Scientist: What surface does the binder cover on this target, a recombinase family protein from Bacillaceae?

Target sequence: MFRQLKLAVGYIRTASLETDVENIVRLKQERISRYCTTRSILIEEIIVDRGSSGLSPLVMRIGGGMLIDYIMKGETDCIVVHHLFELSRDIEELHCLLKIFKEKGITLIDLSILDSEKML

Starting minibinder: YDDLRDKLNDIAIKLISYYYITDNSDMTDDELEEDFISRFFDRLEEEDIDPEEPEAMDMFRRAFRIFFDLFVEDNF

In silico complex, binder last:
Amino acid sequence: MFRQLKLAVGYIRTASLETDVENIVRLKQERISRYCTTRSILIEEIIVDRGSSGLSPLVMRIGGGMLIDYIMKGETDCIVVHHLFELSRDIEELHCLLKIFKEKGITLIDLSILDSEKML
Amino acid sequence: YDDLRDKLNDIAIKLISYYYITDNSDMTDDELEEDFISRFFDRLEEEDIDPEEPEAMDMFRRAFRIFFDLFVEDNF
């Protein structure tokens, strides 16, 4: 079995610009980093969209546009999020994104599902 | 704000995420469909949402269509 380094992009979205936002972002960044490090996944970037609605189109967010660019250029093997609804709270947009991930062979990691002993 | 719509949206998204990461290769299409229906309505009950509420029925139909397209129809 050949091992290849996987390239990942982390994505974080918050809907608030309150003081707690920076602590939340830091903790989420650390969690993405820890997951990738333990699996020998190289993080290209952890993108953060602060104060952005999950109902706004992903492409219209500053960070979301950067993430779309990674996806369309084929520059990432993996996308790591804490919760899937950070990518979008619009179920129709998520449907389109998930189909694109499948077509391009991009692995999606939802850390909230993997770490939740109650969900599994 | 729309608390009901947020709850329904959250239910749908979490359920789709569940099937995306869970190995369901040993289930038939009928079993998958019944499993999705059962889980969706269990979550409605957990949130005290009337399953006959028009918004709940709308979200179920939309979520089921997405689930079907992702996990049932495109299995090859």

Colleague: A mostly helical, hydrophobic patch formed by target L84, F85, I91, L94, L98, L108 and I113, with polar R89, E92, H95, K99 and D110 around it. The binder lays helices 1 and 3 across it. The binder has 76 residues, so higher numbers always belong to the target. Every structure and binding effect here is computed, not measured.

Scientist: The starting design is our baseline. In helix 1, K14 grazes target F85, while S17 contacts L84 and hydrogen-bonds to D110. In helix 3, L70 rests on H95 and L98. What does K14→S + S17→R + L70→S do to binding?

Colleague: It weakens predicted binding, and the mutant has no reliable placement. Arginine may crowd position 17, or serine may leave L98 uncovered.

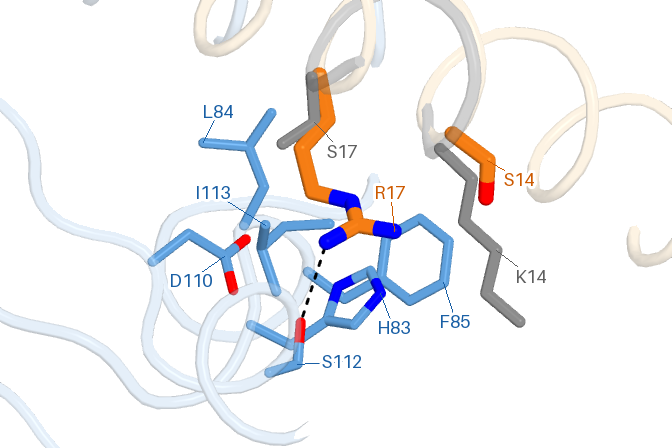
S17→R and K14→S near target L84, F85 and D110, with old side chains gray, new ones orange and target residues blue. Each close-up shows one of several predicted models, with close polar atoms joined by dashes; the discussion ignores those that don't recur across predictions.

Scientist: Y20, in helix 1, lies against target L98 and L108. Gain, loss or no change from S17→A + Y20→E + L70→E?

Colleague: A predicted loss, with no dependable pose. Putting carboxylates beside the target's leucines is plausibly costly.

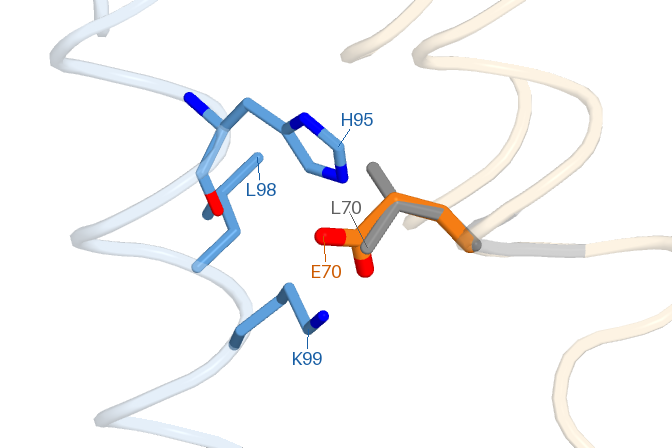
L70→E, laid onto the earlier design's pose, with target H95, L98 and K99.

Scientist: N9 hydrogen-bonds to the target's R89 backbone, I13 nestles among L84, F85, R89 and L94, and A63 in helix 3 skims I91. True or false: N9→T + I13→F + A63→P binds less tightly than the baseline.

Colleague: True, as predicted, and its placement is uncertain. Proline may disrupt helix 3, or the other mutations may spoil helix 1's fit.

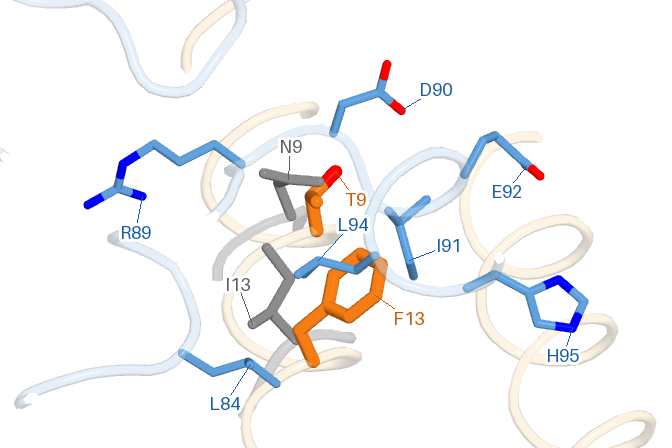
I13→F and N9→T, laid onto the earlier design's pose, near target L84, R89 and L94.

Scientist: I16 leans on target I91. Is N9→Q + I13→V + I16→A likely to strengthen binding?

Colleague: No, it probably weakens it, and no trustworthy pose emerges. The smaller side chains at 13 and 16 may leave the hydrophobic patch underfilled.

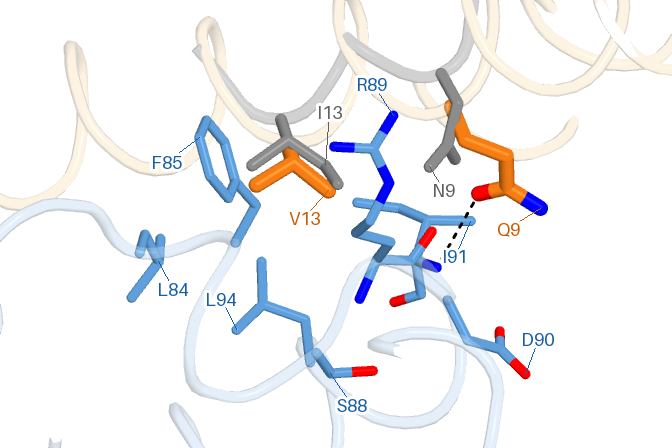
I13→V and N9→Q near target L84, F85, R89 and L94.

Scientist: D10 brushes target F85, and S17 sits by L84 and D110. Is binding worse or better with D10→M + S17→F?

Colleague: Worse in the prediction, with the pose unresolved. A ring may be too bulky at 17, though D10→M could contribute.

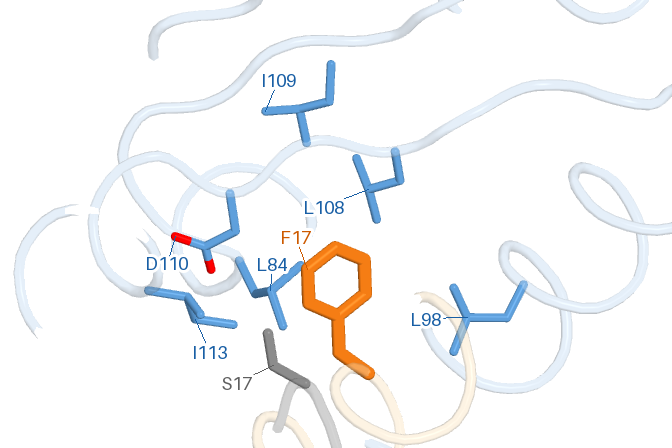
S17→F near target L84, D110 and I113.

Scientist: I21 ends helix 1 against target I113, and loop residue T22 has no lasting contact. What does I21→T + T22→L do?

Colleague: It greatly strengthens predicted binding and becomes the baseline. T21 hydrogen-bonds to the D110 backbone and touches I113 and L114. L22 and Y18 also reach I113, and D10 forms a salt bridge with R89. The pair seems to add a polar anchor with hydrophobic cover, but neither mutation can claim sole credit.

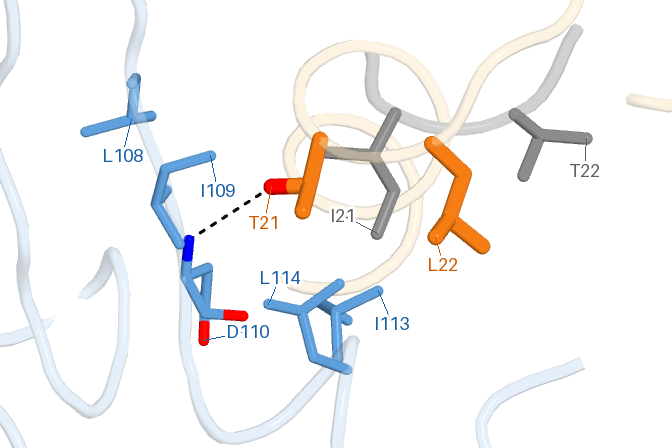
I21→T and T22→L near target D110, I113 and L114.

Scientist: Y18 meets target I113, R39 in helix 2 is off the interface, and I66 in helix 3 covers I91 and H95. Gain, loss or no change from Y18→W + R39→W + I66→N?

Colleague: A large predicted loss. W18 keeps I113, but N66 gives up I91, and binder D69 loses its salt bridge to K99. A polar residue at 66 may unsettle helix 3.

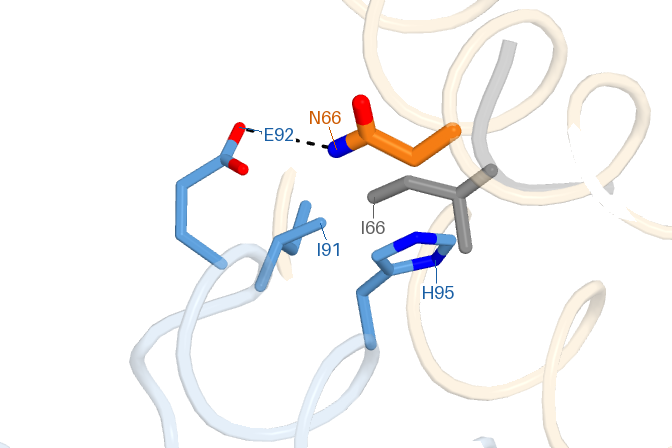
I66→N beside target I91, E92 and H95.

Scientist: S17 now also touches target I113, and Y20 hydrogen-bonds to the L98 backbone. True or false: S17→V + Y20→F + I66→E binds less tightly.

Colleague: True, far less tightly in the model, with no credible pose. Both hydroxyls disappear, and a charge replaces the hydrophobic partner of I91. I suspect that charge, without proof.

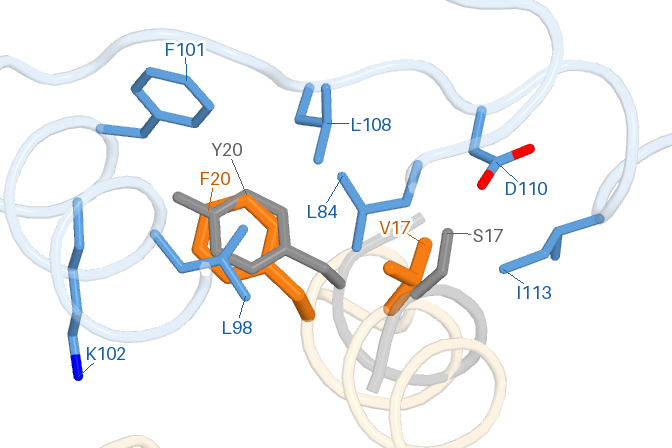
Y20→F and S17→V near target L84, L98, L108 and D110.

Scientist: D6 in helix 1 makes no regular contact, A63 skims target I91, and S17 bonds to D110. Is D6→G + S17→A + A63→F likely to strengthen binding?

Colleague: No, it probably weakens it. A17 keeps its neighbors but loses the hydrogen bond, and F63 adds no real contact. Glycine may also loosen helix 1.

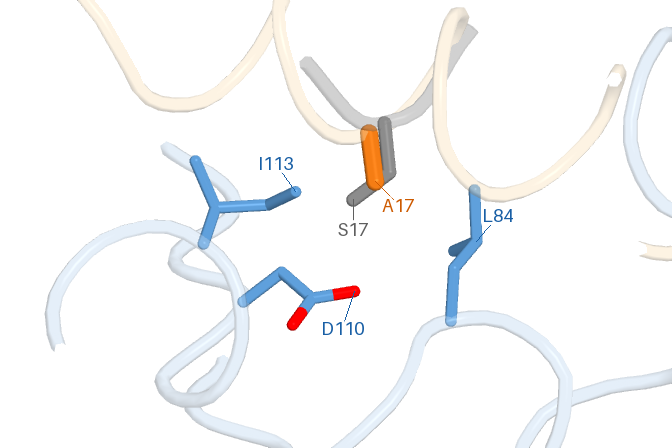
S17→A with target L84, D110 and I113.

Scientist: L22 covers target I113. D69, in helix 3, lies against H95 and K99, hydrogen-bonding to the first and ion-pairing with the second. Is binding worse or better with L22→A + D69→E?

Colleague: Much worse, by prediction. A22 loses I113, as does S17, and E69 retains only the H95 hydrogen bond. Having the same charge seems insufficient when the reach changes, though the missing leucine may matter too.

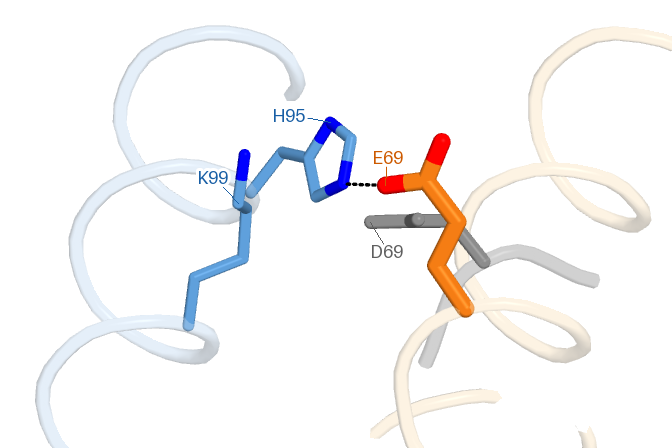
D69→E with target H95 and K99.

Scientist: K14 grazes target F85 and I113, loop residue E53 touches nothing consistently, and I66 covers I91 and H95. What does K14→L + E53→T + I66→V do?

Colleague: It strengthens predicted binding, so all three carry forward. L14 settles against I113, V66 keeps both partners, and T53 stays clear. Extra hydrophobic contact at 14 is a plausible reason.

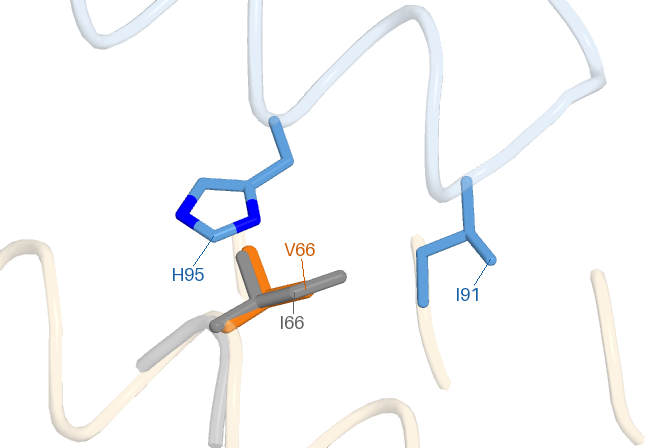
I66→V against target I91 and H95.

Scientist: In helix 1, D6 just reaches target R89 and A12 just reaches I91. D69 holds H95 and K99. Gain, loss or no change from D6→G + A12→G + D69→V?

Colleague: A large computed loss. Valine can form neither of D69's polar bonds. I16 loses I91 and L70 loses H95, although L22 picks up E117. The glycines may also destabilize the helix.

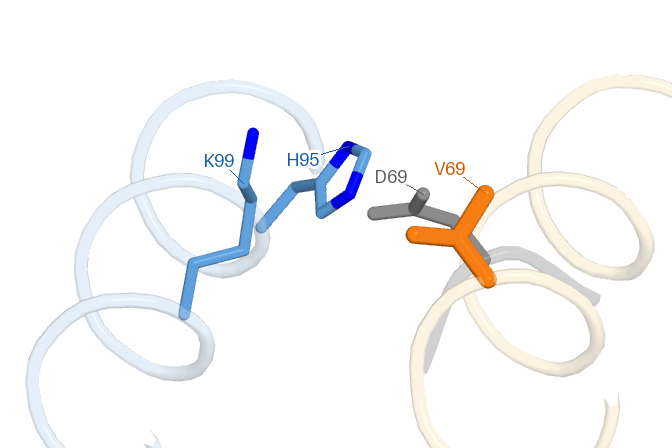
D69→V with target H95 and K99.

Scientist: S17 bonds to target D110, while R39 and loop residue E73 lack stable contacts. True or false: S17→A + R39→N + E73→K binds less tightly.

Colleague: False; predicted binding is roughly equal, and the baseline stays. A17 lets go of D110 but keeps L84 and I113, and I16 gains L84. The serine's hydrogen bond looks dispensable.

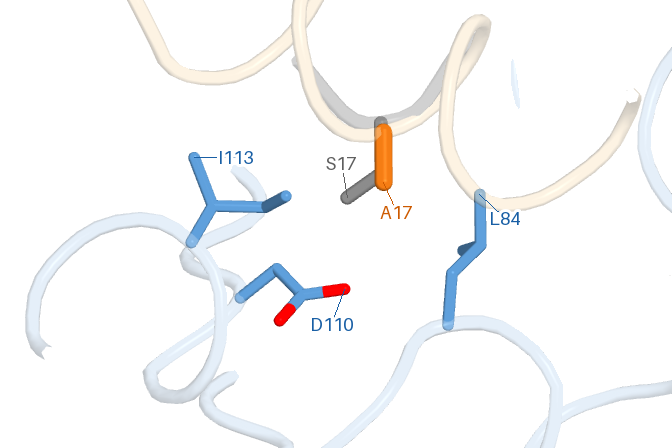
S17→A beside target L84, D110 and I113.

Scientist: Loop residue D74 forms a salt bridge with target K102, and S17 lies among L84, D110 and I113. Is S17→R + D74→S likely to strengthen binding?

Colleague: No, it probably weakens it severely. R17 gains a salt bridge to D110 and hydrogen bonds to H83 and S112. Yet I16, T21 and L22 lose I91, L114 and I113 respectively, and S74 loses the K102 bridge. Arginine may pry helix 1 away despite its new bonds.

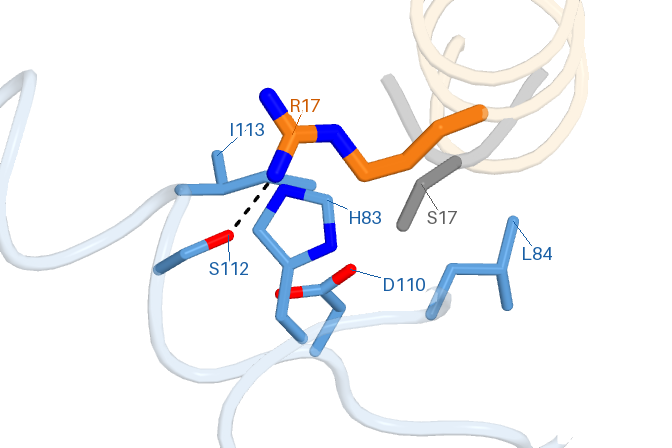
S17→R among target H83, L84, D110, S112 and I113.

Scientist: Loop residue N24 and helix 2's D35 have no persistent contacts, unlike S17 with its bond to target D110. Is binding worse or better with S17→A + N24→T + D35→S?

Colleague: Neither; it is predicted to be about unchanged, so the baseline stands. A17 fits among the serine's neighbors, though L22 slips off I113. Alanine again appears tolerated.

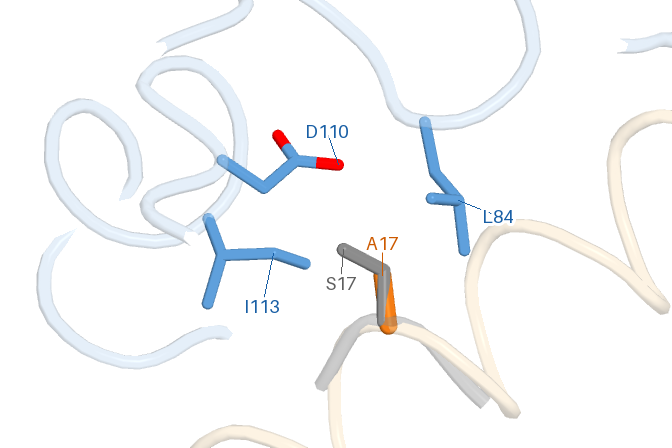
S17→A facing target L84, D110 and I113.

Scientist: Y20 lies on target L98 and L108, while D2 in helix 1 and R39 are off the interface. What does D2→A + Y20→A + R39→N do?

Colleague: It strengthens predicted binding and gives a new baseline. A20 only skims L108, and target I91 gains I13 and R62 while losing V66. Removing the ring may let the binder reseat, but the contacts don't clearly explain the gain.

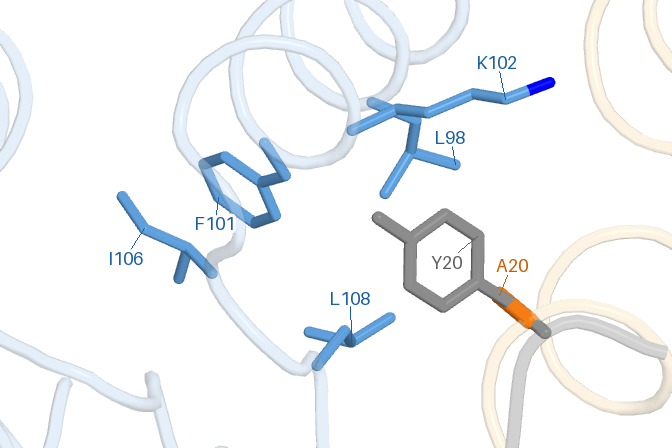
Y20→A near target L98, F101 and L108.

Scientist: D10 pairs with target R89, and L15 in helix 1 has no firm contact. Gain, loss or no change from D10→W + L15→V?

Colleague: A predicted loss. W10 trades the salt bridge for contact with F85. I13 and R62 leave I91, though V66 regains it and L14 meets I113. A negative charge seems to suit this spot better than a ring.

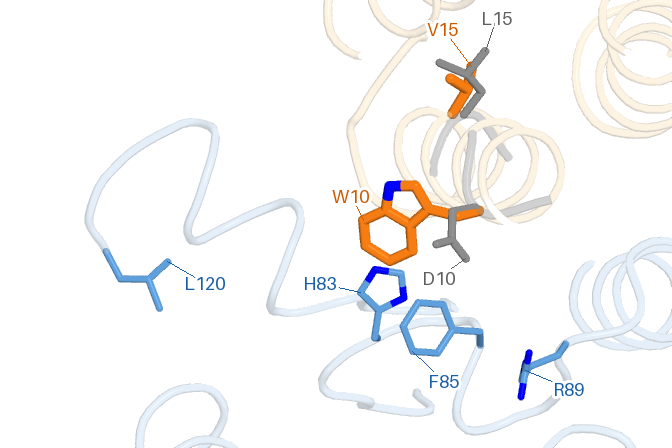
D10→W and L15→V with target F85, R89 and L120.

Scientist: Y18 touches target I113 and L120, S17 bonds to D110, and D35 remains unengaged. True or false: S17→A + Y18→I + D35→S binds less tightly.

Colleague: False; it is predicted to bind more tightly and becomes the baseline. I18 contacts I113 and K118, Y19 reaches L120, L22 reaches M119, and I16 gains L84. The smaller residue at 18 may let the target's tail tuck in. The other two mutations appeared in a neutral mutant, but on a different baseline, so that is only suggestive.

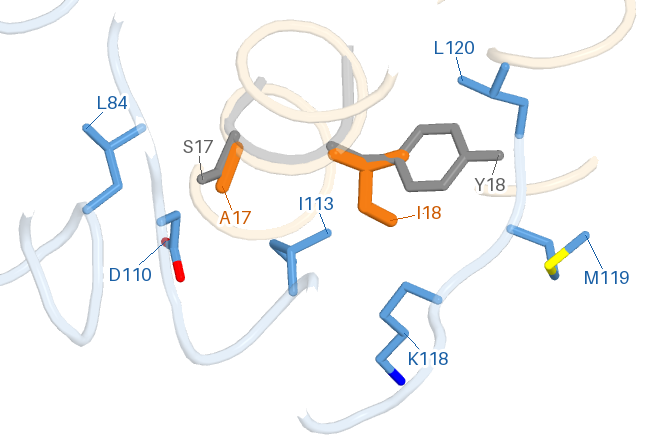
S17→A and Y18→I near target L84, I113, K118, M119 and L120.

Scientist: I18 meets target I113 and K118. R62 in helix 3 touches I91 and pairs with E92. L70 covers H95, L98 and K99, with a backbone hydrogen bond to K102. Is I18→T + R62→E + L70→V likely to strengthen binding?

Colleague: No, probably neutral, so the baseline stays. T18 makes only glancing contacts, E62 faces the like-charged E92, and V70 keeps just L98 and K99. New contacts from T21 to I109 and M59 to I91 may compensate, but the result isn't well explained.

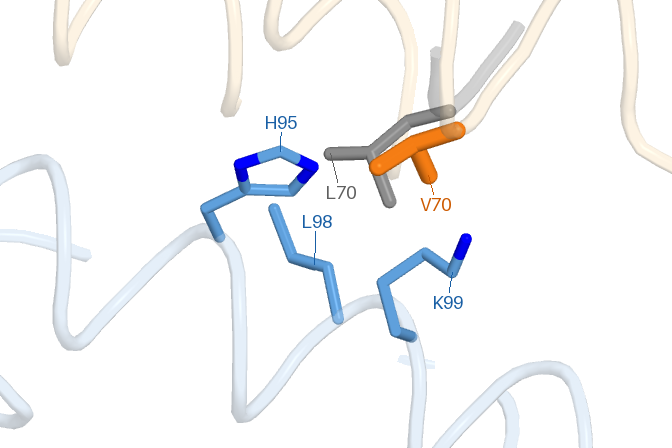
L70→V with target H95, L98 and K99.

Scientist: Which design is best overall?

Colleague: The baseline reached with S17→A + Y18→I + D35→S. Its predicted binding is far better than the start's, with a confidently modelled interface.

Final sequence: YADLRDKLNDIAILLIAIYATLDNSDMTDDELEESFISNFFDRLEEEDIDPETPEAMDMFRRAFRVFFDLFVEDNF

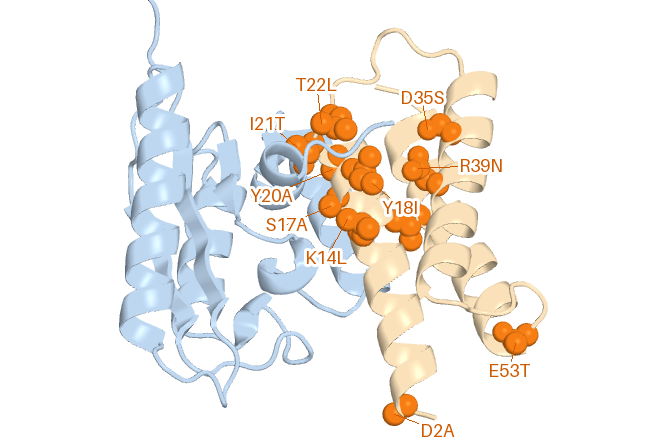
The final complex, with the target pale blue, the binder pale orange and side chains that differ from the start as orange spheres.

Scientist: So what does this target want from a binder?

Colleague: The predictions favor hydrophobic coverage edged with well-placed polar groups, although mutations came in groups and individual roles are inferred. On helix 1, they favor isoleucine at 13 and 16 over the L84 patch, N9 and acidic D10 toward R89, and a small residue at 17. Alanine suffices at 20. Threonine at 21 bonds to the D110 backbone, while aliphatic residues at 14, 18 and 22 meet I113 and the tail beyond it.

On helix 3, they favor isoleucine or valine at 66, leucine or valine at 70, and aspartate at 69 for H95 and K99, with nearby D74 facing K102. The salt bridge from R62 looks less essential. They disfavor bulk at 17, polar or charged residues at 66 and 70, replacing D10 or D69, and glycine or proline within the contacting helices.